# Engineering a Nanobody Against a VapC Ribonuclease

The target is a VapC toxin family PIN domain ribonuclease from Pseudomonadota: MAFVVDNSVVVGWHLSSQTTAYSDSVLKAMVTNTAHVPGLWVLEFSNVMRKALLAKKITQSRCQEIFLMQKSLALSVHPDVSDPAENLALAMRYQLSSYDAAYLELAMRLHLPVATSDGALRDASVAAGVGVFTPK

The starting nanobody is: QVQLQESGGGLVQAGGSLRLSCAASGSISSINFVGWYRQAPGKQRELVAHSNIGGATVYADSVKGRFTISRDNAKNTVYLQMNSLKPEDTAVYYCNAILLTSRGGPSAYWGQGTQVTVSS

In silico complex, binder last:
Amino acid sequence: MAFVVDNSVVVGWHLSSQTTAYSDSVLKAMVTNTAHVPGLWVLEFSNVMRKALLAKKITQSRCQEIFLMQKSLALSVHPDVSDPAENLALAMRYQLSSYDAAYLELAMRLHLPVATSDGALRDASVAAGVGVFTPK
Amino acid sequence: QVQLQESGGGLVQAGGSLRLSCAASGSISSINFVGWYRQAPGKQRELVAHSNIGGATVYADSVKGRFTISRDNAKNTVYLQMNSLKPEDTAVYYCNAILLTSRGGPSAYWGQGTQVTVSS
């Protein structure tokens, strides 16, 4: 099965201070599922790792291991919408940041639910008809 | 603890084929992700192919259509069939397993590597 995954959920897999019961349950679902992210996820995840390195919460060698493991988890990166007006229209319609709208747009394009614990993105996913991914 | 042992490397002419094997032993009841990485001299270790238990696969673009990952769960062995080999495929190939822990996130395990050399 498949879903679109929010960056904060992916971060919760690798940084223990960000781990929740929900992020763990989504990680376990990766054993038999594939996950999808918009192109901007690359920048978001890289920036979280940069902050964690600067704060000395992870070592460089741990960061390299995280990036290698991340490539193995069947996380598919998709091109973002190239038109900023289209992104803005979606963000305004569903009361999202432009970043969250990129996740919602991908979920709508792929007809997949969203794995998120963020309230705004959860509500938007329900309203847009793609739904929220509920791990077993 | 998981131990991984690669085999099947060697010297081969360009255009040839090799099959790599990775046997897993130890506490192997829950290997969740398994696959292959490679490292050429002077380069960083890079993904070649990986799969989860559900059969989803990830391939590096440079090997798509030429390499195939497969798994024999009864033998706890993963294979990499490498066809149409090129000199650029010359590297040490590492078996990799990722296990999910109850806390602390995923853990990676590595074999010692097997050399593949493709002559022109």

The site centers on two helical stretches of the target, one bearing L27, M30 and V31, the other L68, M69 and S72, followed by loop residues L73 and A74. All three nanobody CDRs and part of the framework meet this largely nonpolar surface.

Numbering is sequential along each chain, and residues belong to the nanobody unless assigned to the target. All structures and outcomes here are computed predictions, plausible but untested by experiment. Each trial modifies the parent sequence, the best design so far.

## Trial 1: N32S + G105Y

N32 in CDR1 rests against target V31, while G105 in CDR3 grazes target W13 and L27. The variant ranks far lower than the parent sequence. It has no reliable placement on the target, so contacts cannot show which substitution is responsible.

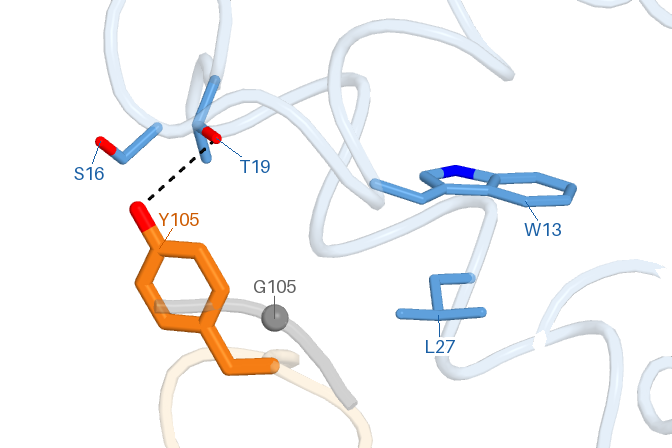
G105Y near target W13, S16, T19 and L27, with the old residue gray, the new orange and the target blue. Dashes in these pictures mark polar contacts in a single prediction; the text goes by what most predictions agree on, which may be fewer bonds.

## Trial 2: F33I + H50T + G105P + S107N

F33 in CDR1 covers target M30, V31 and L73, and H50 in CDR2 hydrogen-bonds to target S72. G105 and S107 make only glancing contacts. The set is predicted to be harmless but brings no gain, and the parent sequence stays.

I33 touches target V31, S72 and L73, T50 bonds to the backbone of target S72, and P105 meets target H14. N107 remains peripheral, and A108 loses target M69. Gains and losses may cancel.

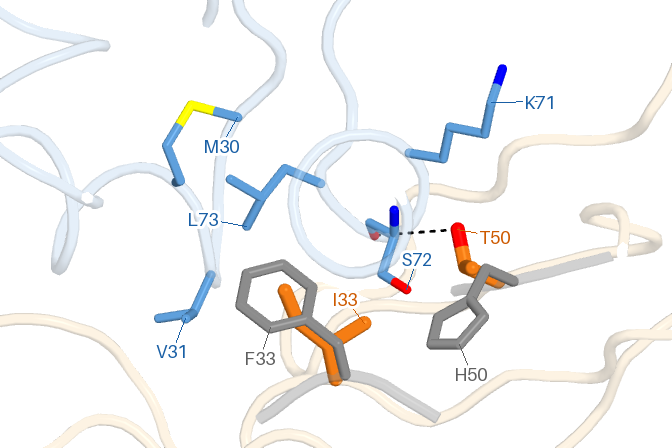
F33I and H50T beside target M30, V31, S72 and L73.

## Trial 3: F33L + G54E

F33 occupies the nonpolar patch around target V31, and G54 in CDR2 shares a backbone hydrogen bond with that valine. This pair is computed to be strongly unfavorable, and no trustworthy complex emerges. Glutamate may resist a backbone shape that glycine adopts easily, though losing the aromatic ring could also matter.

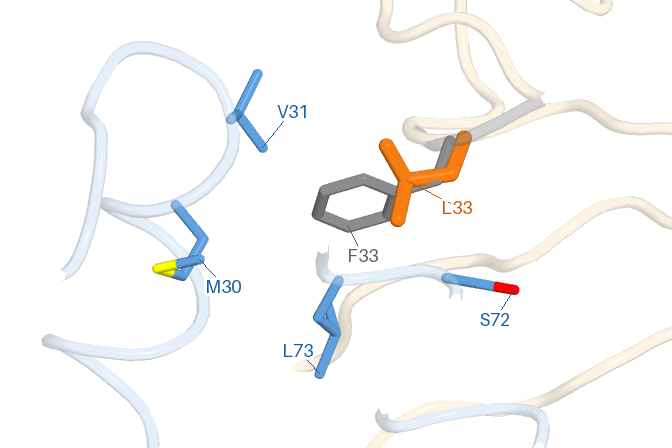
F33L among target M30, V31, S72 and L73.

## Trial 4: I53P + P106G

I53 in CDR2 holds target V31 through both side chain and backbone, and P106 in CDR3 lies on target M69. By the score, the variant is far inferior, and its placement is uncertain. Proline lacks a backbone NH and may disrupt CDR2 hydrogen bonding, while glycine may loosen CDR3.

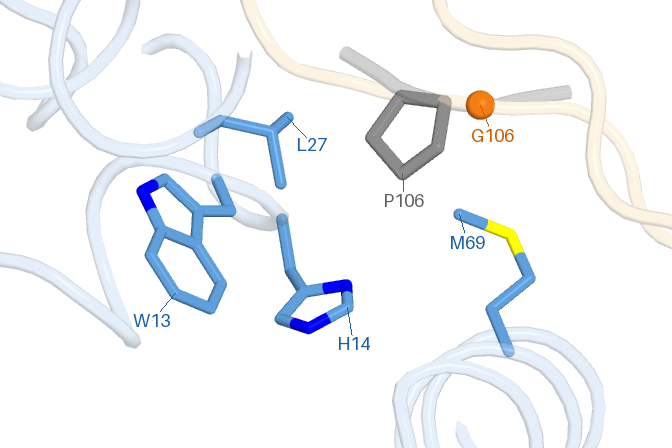
P106G near target W13, H14, L27 and M69.

## Trial 5: N32V + H50T + V58W + I98V

N32 touches target V31, H50 bonds to target S72, V58 in CDR2 meets target A74, and I98 in CDR3 spans target M69 and S72. The combination is predicted to be very harmful and gives no dependable pose. Because H50T is tolerated in trial 2, suspicion falls on the others, perhaps the bulky tryptophan.

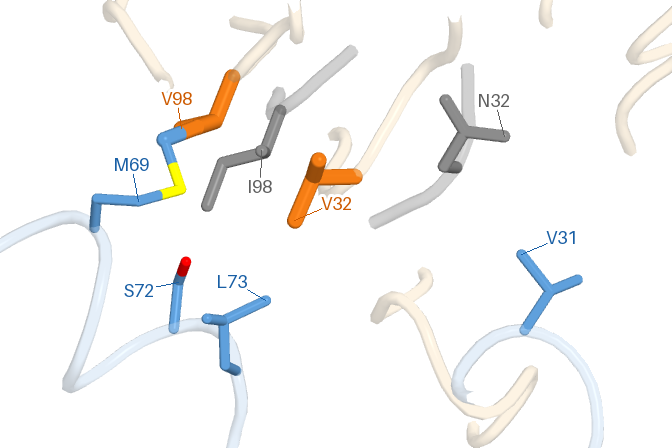
I98V and N32V with target V31, M69, S72 and L73.

## Trial 6: I53V + V58I

In CDR2, I53 sits against target V31 and V58 against target A74. The variant ranks higher and becomes the parent sequence.

Both positions keep those partners, and V53 retains the backbone hydrogen bond. The contacts do not explain the gain, although removing one carbon and adding another may refine the fit.

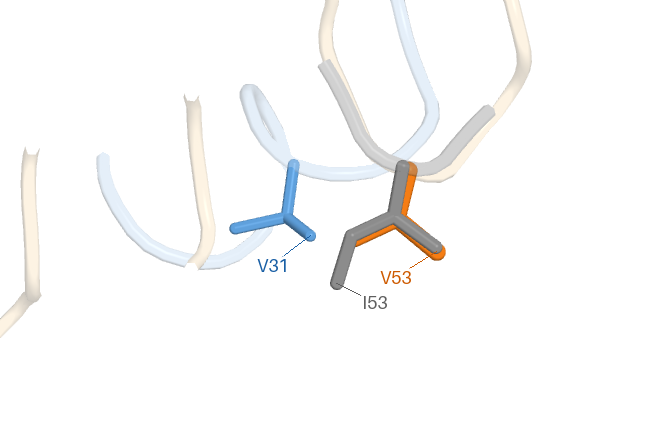
I53V beside target V31.

## Trial 7: A56I + A108S

A56 in CDR2 only brushes target T34, and A108 in CDR3 rests on target M69. The pair is computed to be favorable, and both substitutions are carried forward.

I56 lies along target T32, N33 and T34, while S108 touches target E65 as well as M69. The added packing apparently outweighs the loss of hydrogen bonds from N52 to target N33, V53 to target V31, and N96 to target S72.

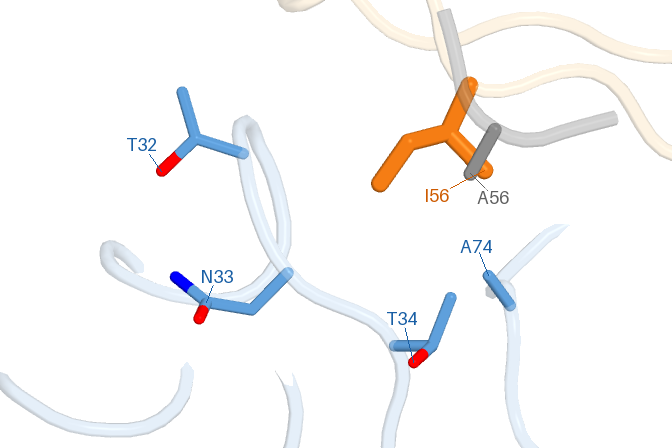
A56I with target T32, N33, T34 and A74.

## Trial 8: S30D + N52S + G105V + P106L

S30 in CDR1 has no consistent partner, and N52 in CDR2 bonds to the backbone of target M30 and V31. G105 skims target W13, while P106 contacts target L27 and M69. The result is superior by the score, so all four substitutions enter the parent sequence.

V105 now covers target W13, H14, L15 and S16. L106 keeps proline's partners and adds backbone hydrogen bonds to target W13 and R62. Unlike proline, leucine has a backbone NH to donate. S108 gains a backbone bond to target E65, and I31 reaches target K28.

S52 keeps the bond to target V31, D30 stays unengaged, and N32, I56 and L100 lose some packing. The broader CDR3 contact is the likeliest explanation, but no substitution is isolated.

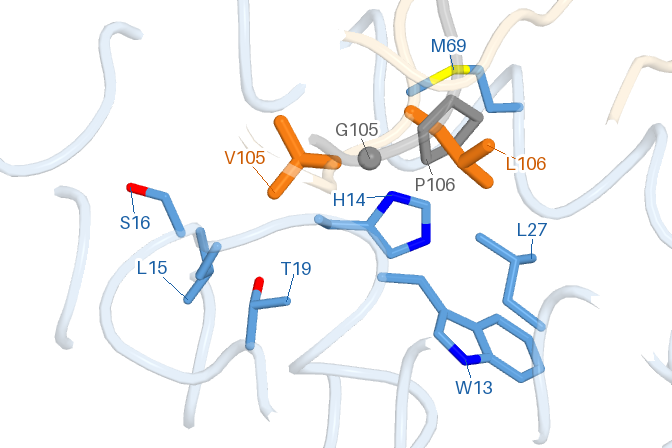
P106L and G105V with target W13, H14, L15, S16, L27 and M69.

## Trial 9: S52L + G104S + L106Y + S107G

S52 bonds to target V31, L106 nestles against target L27 and M69, and G104 and S107 lie at the interface's fringe. The set is computed to be highly unfavorable, leaving no credible pose. The larger side chains at 52 and 106 may crowd the interface.

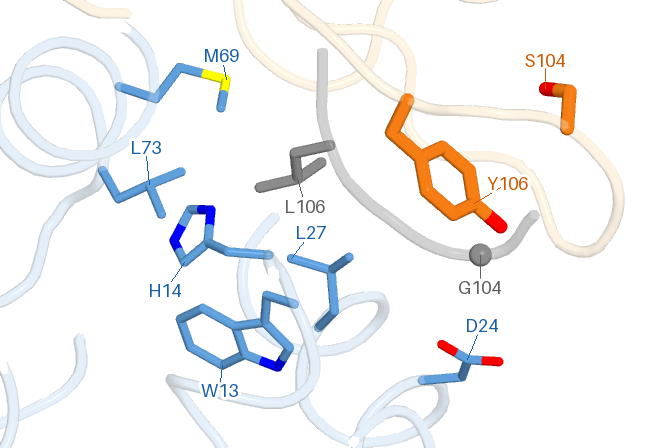
L106Y and G104S, laid onto the earlier design's pose, near target W13, D24, L27 and M69.

## Trial 10: F33M + S52T

F33 now contacts target L27, M30, V31 and L73, and S52 bonds to the backbone of target V31. This variant ranks lower and is set aside.

M33 keeps only target L73. T52 preserves serine's contacts, but V53 slips off target V31. Reduced packing here probably outweighs the new contacts made by I31 and L106.

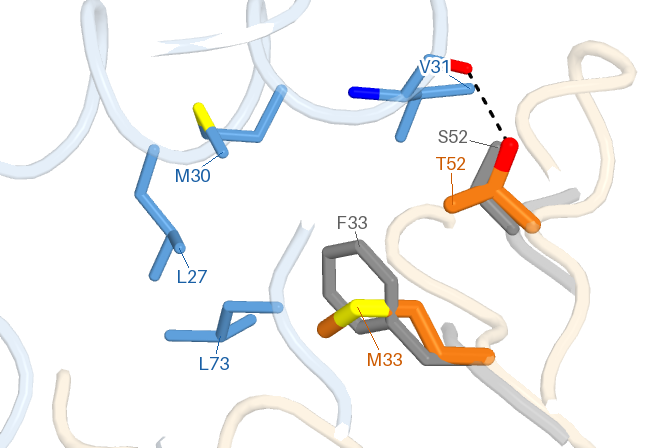
F33M and S52T beside target L27, M30, V31 and L73.

## Trial 11: I56N + V105I

I56 leans on target T32 and N33, and V105 on target W13 through S16. The substitutions are predicted to be harmful.

N56 still touches target T32 and bonds to the backbone of target N33. I105 finds no additional packing partners, and I31 loses target K28. The new hydrogen bond may not repay the cost of stripping water from asparagine, or isoleucine may fit less well.

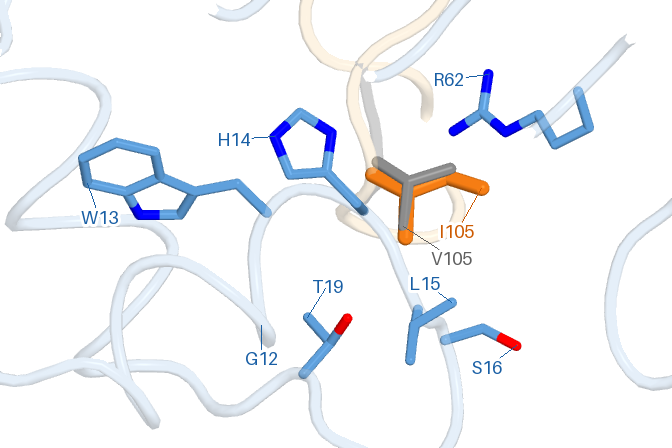
V105I near target W13, H14, L15 and S16.

## Trial 12: F33L + G54D + G55P + I58A

F33 bridges the two target helices' nonpolar patch, G54 and G55 lightly touch target V31, and I58 meets target S72 and A74. The design ranks much lower and cannot be placed with confidence. Replacing both glycines may distort CDR2, while the smaller residues at 33 and 58 offer less packing surface.

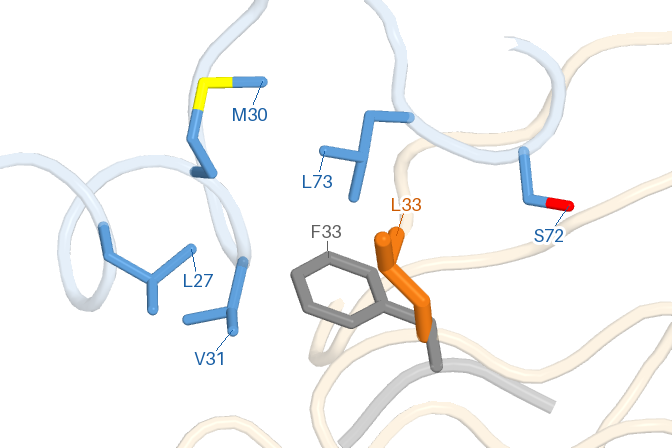
F33L, laid onto the earlier design's pose, with target L27, M30, V31 and L73.

## Trial 13: G104P + L106D

G104 hovers by target G12, W13, T19 and D24. L106 packs against target L27 and M69 and bonds to target W13 and R62. This pair is predicted to be severely harmful.

D106 has no stable contact, P104 just reaches target S16, and the nanobody shifts, breaking the bond from framework Y37 to target L68. A charged carboxylate probably suits leucine's nonpolar seat poorly, although proline may also reshape the loop.

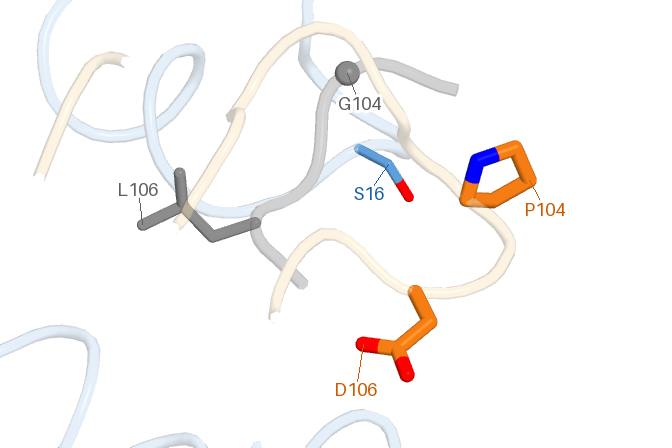
L106D and G104P with target S16, the old binder laid onto the new pose.

## Trial 14: F33L + S52N + I56V + S108R

F33 and S52 both touch target V31, I56 meets target T32 and N33, and S108 sits against target E65 and M69. The variant is markedly inferior by the score, with no reliable structure to explain why. N52 works in earlier parent sequences, making the other substitutions likelier causes. Arginine may be too large despite the nearby glutamate.

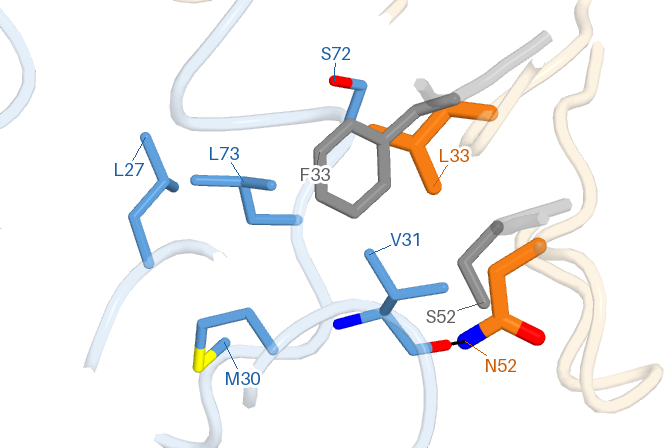
F33L and S52N near target L27, M30, V31 and L73.

## Trial 15: F33Y + I98T

F33 lies across target L27, M30, V31 and L73, and I98 rests on target M69. The pair ranks far lower than the parent sequence.

Y33 retains only target V31 and L73, and T98 makes no lasting contact. Y37 loses its bond to target S72, although H50 and L100 gain contacts. Both substitutions bring hydroxyl groups to nonpolar surfaces, which plausibly accounts for the decline.

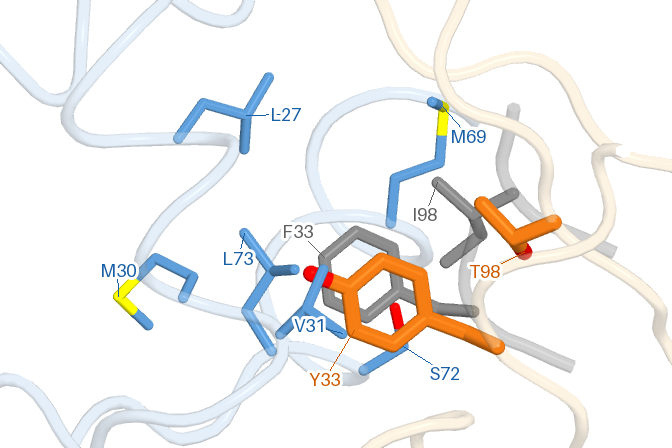
F33Y and I98T with target L27, M30, V31, M69 and L73.

## The resulting design

The best design comes from trial 8 and ranks far higher than the start. It carries S30D + N52S + I53V + A56I + V58I + G105V + P106L + A108S.

Its sequence is: QVQLQESGGGLVQAGGSLRLSCAASGSISDINFVGWYRQAPGKQRELVAHSSVGGITIYADSVKGRFTISRDNAKNTVYLQMNSLKPEDTAVYYCNAILLTSRGVLSSYWGQGTQVTVSS

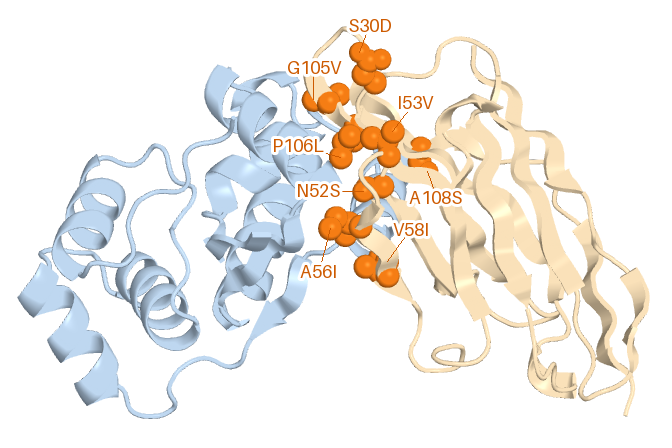
The final complex, with the target pale blue, the nanobody pale orange and the substituted side chains as orange spheres.

## What this target wants from a binder

The predictions favor a nonpolar center, with F33 over target L27, M30, V31 and L73, and I98 and L106 on target M69. Beside it, framework Y37 and W110 cover target L68, while Y37 and H50 hydrogen-bond to target S72.

Around this center, they favor medium aliphatic side chains: I31 and V53 on target V31, I56 on target T32 and N33, I58 on target A74, and V105 along target W13 through S16. Small serines suit 52 and 108, and the backbone at 106 and 108 supplies further hydrogen bonds.

The predictions discourage polar replacements at 56, 98 and 106, bulky ones at 52, 58, 105, 106 and 108, proline at 53 or 55, and acids at 54. At 33, isoleucine is the only replacement tried that appears in a variant holding its rank. Every trial combines substitutions, so these preferences for individual positions remain inferences.